Target, ribosome-binding factor A from Zavarzinella: MSRRHSFRRSAPRTPPSDSSRFGPPKQPADRKTLQLCAQVKDALVWAHGSVTKDERLATCTVEAVEPLPGGNRLLVRIGVPPDVSATDVAAALAAAGPTLRLEVAQAITRRKAPELVYLPVPGR

Starting minibinder, 75 residues: YEEDEEEEDELEELAENLKDVKTILKIVKEAIREYDDPDARAAIFASVFKQFLDTNKESEIFEEIAEIFRKELAS

This is the structural model for those sequences.
Amino acid sequence: MSRRHSFRRSAPRTPPSDSSRFGPPKQPADRKTLQLCAQVKDALVWAHGSVTKDERLATCTVEAVEPLPGGNRLLVRIGVPPDVSATDVAAALAAAGPTLRLEVAQAITRRKAPELVYLPVPGR
Amino acid sequence: YEEDEEEEDELEELAENLKDVKTILKIVKEAIREYDDPDARAAIFASVFKQFLDTNKESEIFEEIAEIFRKELAS
Repeated sequence: MSRRHSFRRSAPRTPPSDSSRFGPPKQPADRKTLQLCAQVKDALVWAHGSVTKDERLATCTVEAVEPLPGGNRLLVRIGVPPDVSATDVAAALAAAGPTLRLEVAQAITRRKAPELVYLPVPGR
Repeated sequence: YEEDEEEEDELEELAENLKDVKTILKIVKEAIREYDDPDARAAIFASVFKQFLDTNKESEIFEEIAEIFRKELAS
């Protein structure tokens, strides 16, 4: 049906199956999930600088805590100052992950601690 | 026997978890592009890989998760 190409182009748009779009989660986040993100962010602000005893992590900031696809996984964006080595911070976050997760689990009111993925990002 | 119903649900959960891991990997690969330094990008990717291995070491899809990251690390 070559006579109605633009018509067919309009019809194939099926937004419901478009939930796999790139970037941050675009679905209306569950209110419980957003509350969890806020609780985790607050806990991490206290923990990442004082509990890990790593001076490089102490200079970083918790930029955001965001839900990841599926359940019980949250992305934690860690802002790395421009004068701090991102390579060093990445290694420190991998090493400190279990300690930080334990501290978050103790600080939040939920029974199960979420799985946290720490991602260094360029800070300001 | 109750194995049929439980086994089918379990397989669906594993497949969704693996799909979610692949989506998370795409998010990470896009985000690390904010660094121009390839050594920094590789180190950040390796950090996320280790975090996933540590968290999922008892998961039934642990080997599948590790393979996904290994392939992307090699490329």

The site spans the target's strands around R73 and E115 to P122, a loop at L68 and P69, and a helix from A86 to A94. Two binder helices lie against it. All structures and outcomes here are computed predictions, with no binding measured.

Each design modifies the current lead, initially the starting sequence. Residues below belong to the binder unless marked as the target's.

## Design 1

What do E34Y and F52A do? Predicted binding is much weaker. Y34 adds target V121 to its contact with target P122, but A52 gives up the ring that lay against target R73 and V117, and the binder shifts. Losing that packing plausibly outweighs the gain.

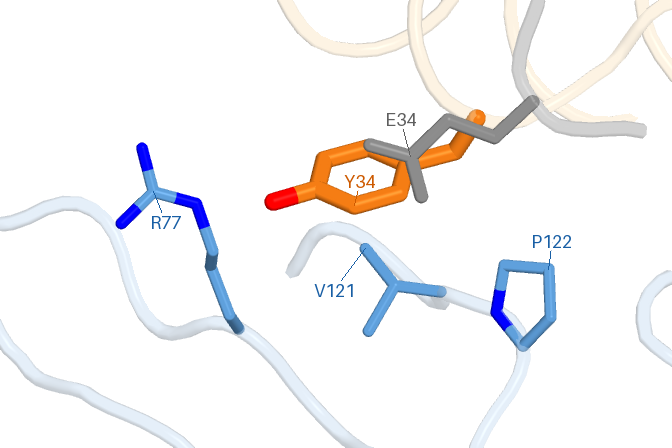
E34Y, with the old side chain gray, the new one orange, and target R77, V121 and P122 blue. The close-ups each come from a single predicted structure, whose polar contacts are dashed; the text goes by what most predictions agree on, which may be fewer bonds.

## Design 2

How do I24L, A40V and Q51R fare? They are expected to hurt. As the binder shifts, position 24 moves from target L68 to V117, and V40 reaches target P122. R51 trades a hydrogen bond to the target's Y118 backbone for a salt bridge with target E115, possibly a poor exchange.

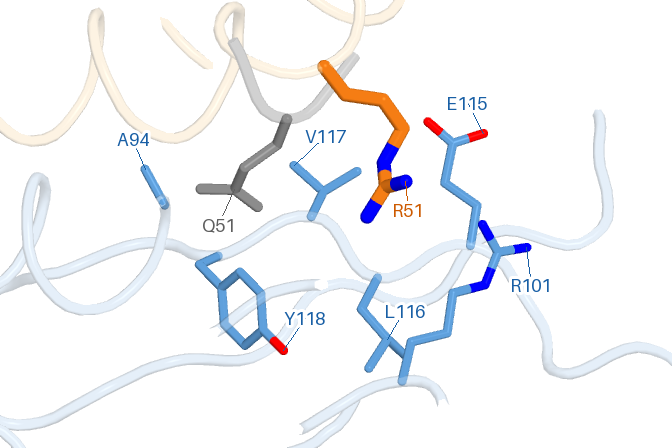
Q51R near target E115, V117 and Y118.

## Design 3

What about I44L, Q51L and N56Y? They are expected to hurt badly. Previously, I44 touched target P120, while Q51 and N56 hydrogen-bonded to target Y118 and E115. Leucine's side chain cannot form such bonds, but the new binder cannot be placed reliably, so its contacts are unknown.

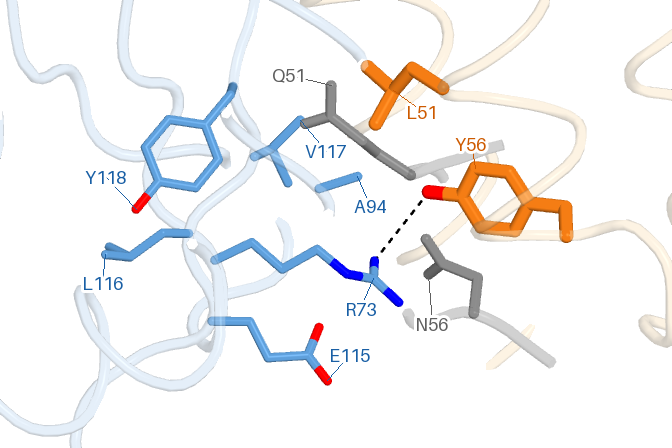
Q51L and N56Y with target R73, E115 and Y118.

## Design 4

What follows from D20E, S47D and N56E? Predicted binding is far weaker. E20 stays against target P69, and E56 swaps a hydrogen bond with target E115 for a salt bridge with target R73. D47 loses serine's bond to the target's A90 backbone, probably because aspartate lacks a hydrogen to donate.

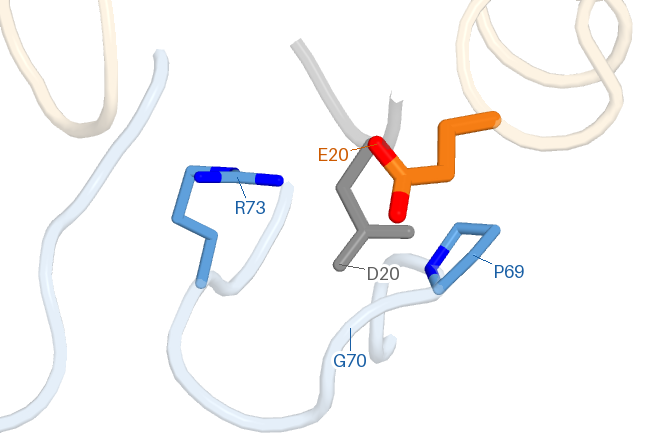
D20E beside target P69, G70 and R73.

## Design 5

And D20E with K50W? The pair is expected to hurt. E20 gains a salt bridge with target R73, while W50 leaves target A94, where lysine rested. The bulky ring may fit poorly there.

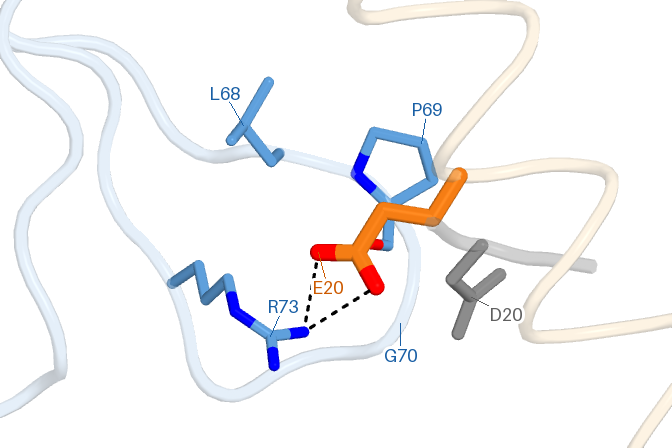
D20E with target L68, P69, G70 and R73.

## Design 6

What do N17D and R33S bring? Predicted binding is essentially unchanged. Position 17 turns its hydrogen bond with target R73 into a salt bridge, and position 33 has no lasting target contact either way. Neither replacement is kept.

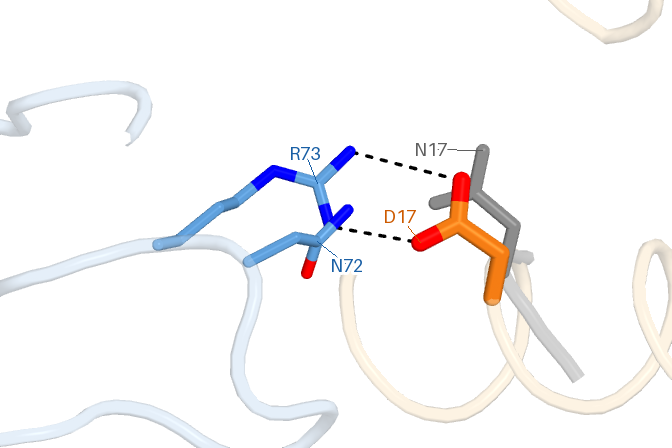
N17D near target N72 and R73.

## Design 7

How do E34G, F52Y and T55M fare? They are expected to help, and all three enter the current lead. Threonine touched only target E115, whereas the longer, flexible M55 also reaches target R73 and V117. Y52 leaves target V117 but adds a hydrogen bond to target R73, and G34 nearly lets go of target P122.

The binder shifts, giving D20 a salt bridge with target R73 and a hydrogen bond to the target's G70 backbone. This network may explain the gain, though no single replacement can be credited.

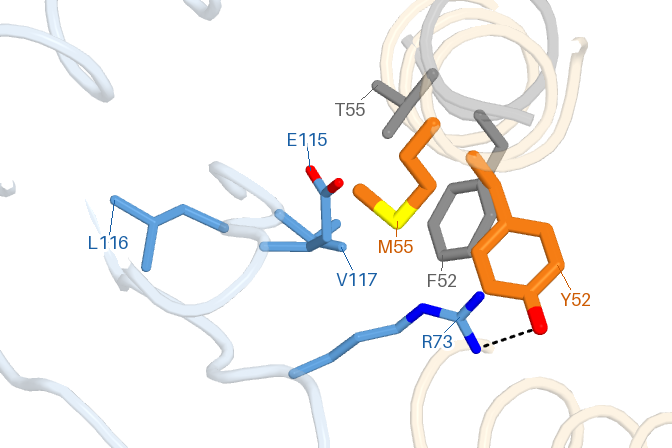
T55M and F52Y near target R73, E115 and V117, with the old binder overlaid on the new pose.

## Design 8

What about E16N and Y35F? Predicted binding is stronger, and both join the current lead. Position 16 still touches target G70. In the binder's loop, F35 gives up a hydrogen bond to the target's V121 backbone but keeps its packing and adds target V80 and P120. This nonpolar patch may prefer a ring without a hydroxyl, although E16N could also contribute.

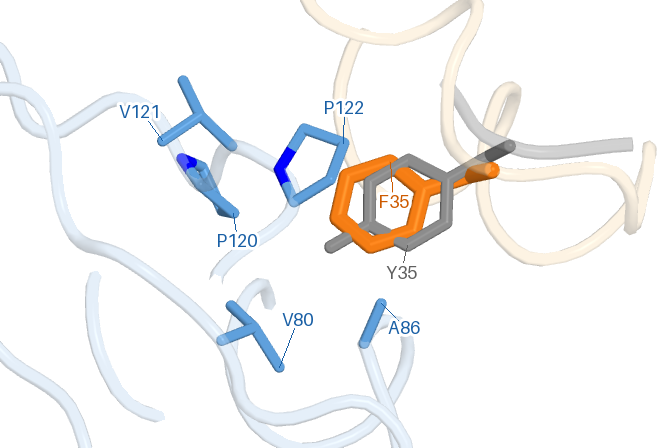
Y35F among target V80, A86, P120, V121 and P122.

## Design 9

What do E12R, D20G and N56S do? They are expected to hurt greatly. Position 12 stays off the interface, and S56 keeps the hydrogen bond that N56 now makes with target R73. G20 loses both the salt bridge to that arginine and the bond to target G70, the likeliest cost.

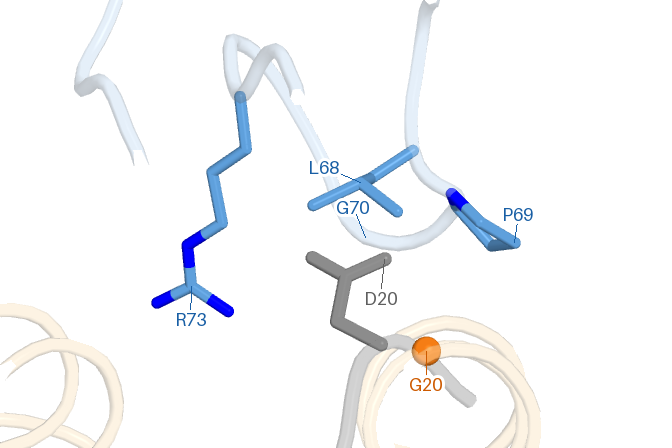
D20G beside target P69, G70 and R73.

## Design 10

How does D20G fare with I27A? Predicted binding is weaker. G20 again loses aspartate's polar contacts, and A27 only grazes target L75, which isoleucine covered. New contacts from A31 and V48 to target L119 apparently do not compensate.

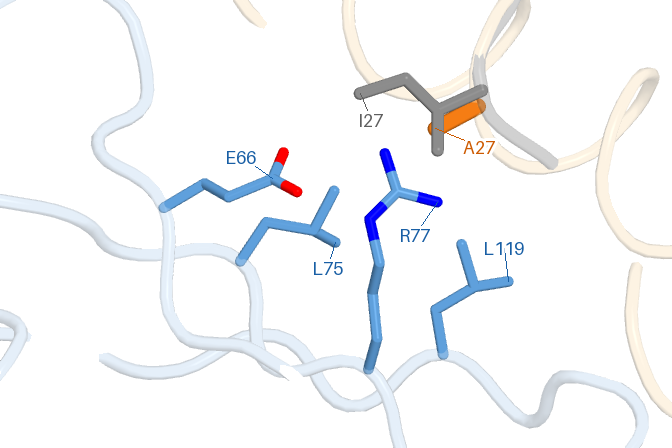
I27A near target L75, R77 and L119.

## Design 11

What follows from K22F, I27A and S59K? They are expected to hurt considerably. Positions 22 and 59 make no stable target contact before or after. The small A27 withdraws from target L75, a plausible cost, but the contacts do not explain why the drop exceeds that of design 10.

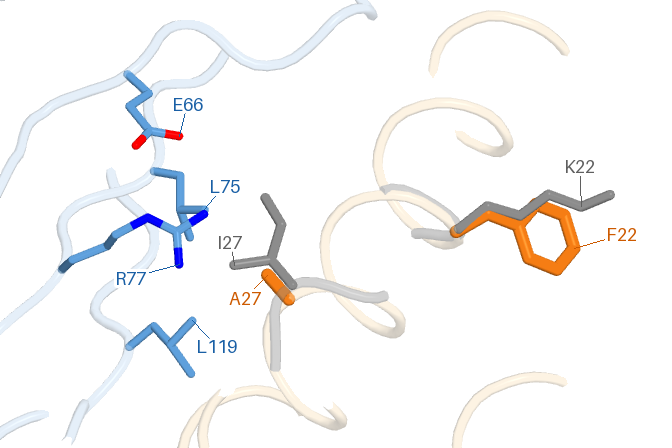
I27A and K22F with target E66, L75, R77 and L119.

## Design 12

What if N17D accompanies D20G? Predicted binding is much weaker. D17 loses asparagine's hydrogen bond to target R73, G20 loses its salt bridge, and Y52 also leaves that arginine. An acid at 17 does not seem to substitute for the one at 20.

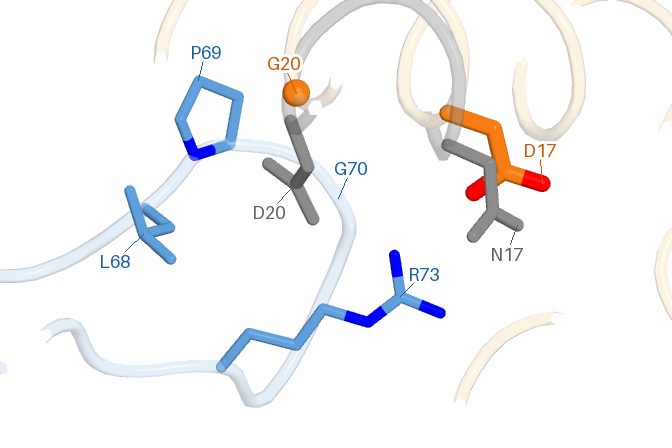
D20G and N17D near target P69, G70 and R73.

## Design 13

How about R33S with N56S? The pair is expected to hurt badly. Position 33 still has no lasting target contact, while S56 loses the hydrogen bond to target R73. Serine made that bond in design 9, so its shorter reach may make it an unreliable partner.

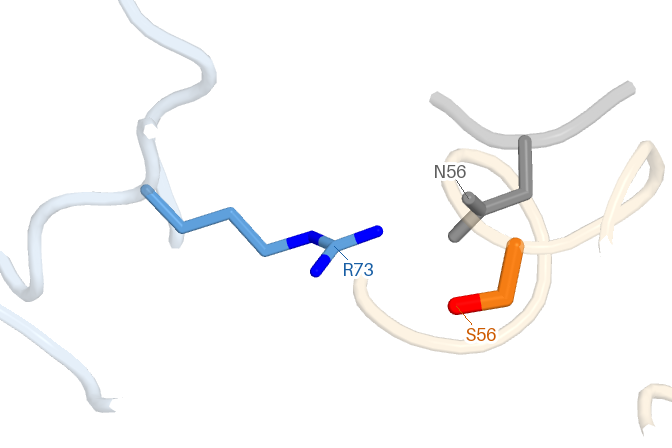
N56S beside target R73.

## Design 14

What do N17D, I27A and N56S do together? Predicted binding is far weaker. D17 converts its hydrogen bond with target R73 into a salt bridge, but S56 scarcely reaches that arginine and A27 retreats from target L75. The two losses probably outweigh the new charge pair.

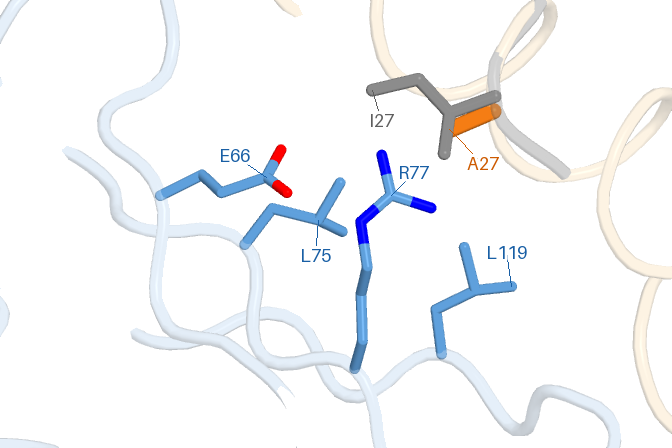
I27A with target L75, R77 and L119.

## Design 15

And K26P with N56S? They are expected to hurt severely. S56 again loses its bond to target R73. Position 26 does not engage the target, but proline lacks the backbone hydrogen a helix needs and may distort the binder's first helix.

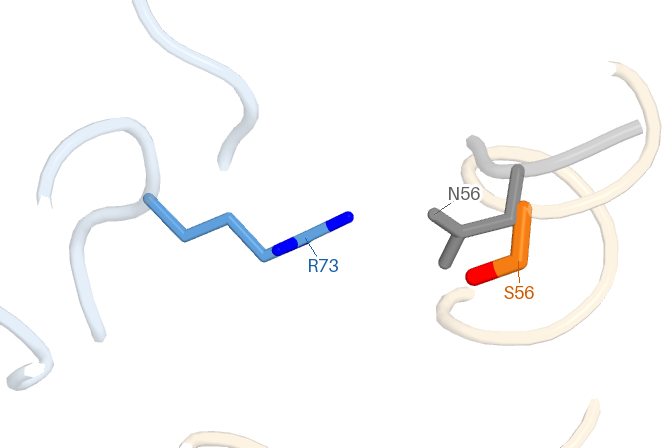
N56S near target R73.

## Design 16

How do N17D and R33S fare on the current lead? Predicted binding is much weaker, although the pair was neutral in design 6. D17 loses contact with target R73, and D20's salt bridge goes too, while position 33 remains off the interface. The effect of a replacement appears to depend on its neighbors and the pose.

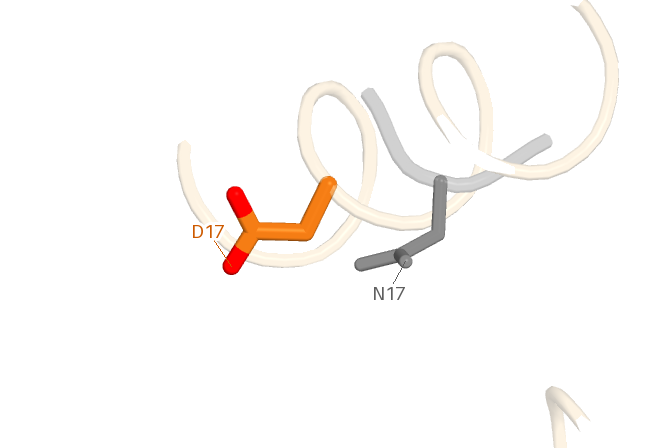
N17D, with the old binder overlaid on the new pose.

## Design 17

What do R33S and K71D bring? They are expected to hurt greatly. Neither position holds a target contact before or after, so direct contacts offer no explanation. Elsewhere, K19, T23 and F35 lose target P69, L68 and V80, respectively. Removing two positive charges from an acidic binder might act indirectly.

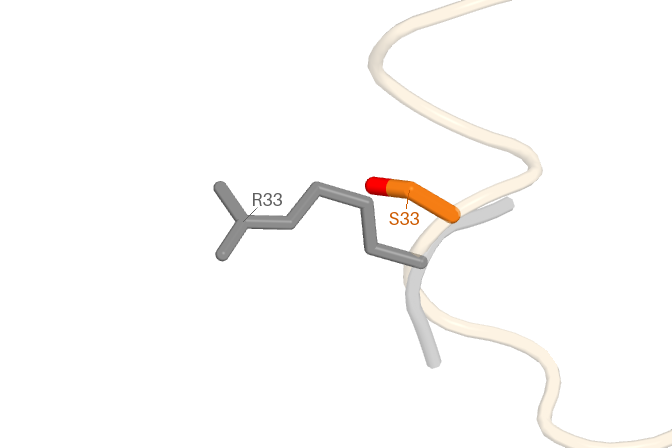
R33S, with the old binder superposed on the new pose.

## Design 18

What about I24L, F35L and Y52L? Predicted binding is far weaker. L24 keeps target L68 and V117, but L35 retains only target P122 from its patch, and L52 leaves target R73. Leucine probably cannot replace the broad surfaces of these aromatic rings.

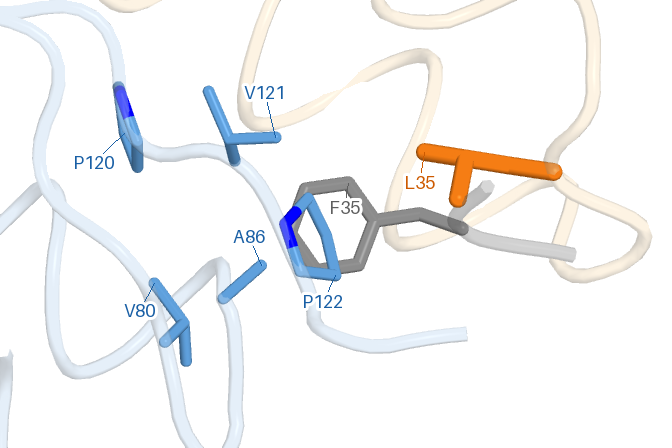
F35L among target V80, A86, P120, V121 and P122.

## What this target wants

Design 8 is the best overall, with much stronger predicted binding than the start and a confidently modelled interface. It carries E16N, E34G, Y35F, F52Y and T55M.

Its sequence: YEEDEEEEDELEELANNLKDVKTILKIVKEAIRGFDDPDARAAIFASVFKQYLDMNKESEIFEEIAEIFRKELAS

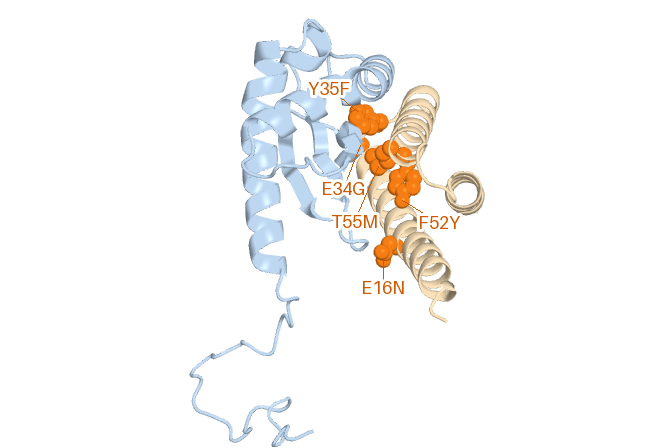
The final complex, with the target pale blue, the binder pale orange, and side chains that differ from the start as orange spheres.

The predictions favor surrounding target R73 with an acid at 20, hydrogen-bonding asparagines at 17 and 56, an aromatic ring at 52 and a long nonpolar side chain at 55. They also favor hydrophobic cover, with F35 in the patch formed by target V80, A86 and P120 to P122, I24 on target L68 and V117, and I27 on target L75. S47 and Q51 supply hydrogen bonds to the target's backbone.

They disfavor designs that shrink positions 20, 27 or 56, remove the rings at 35 or 52, give up the backbone bonds at 47 or 51, or put proline in the first helix. A new salt bridge does not guarantee a predicted gain, and positions outside the interface are not automatically safe to change. Because the replacements always come in groups, these preferences for single positions remain inferences.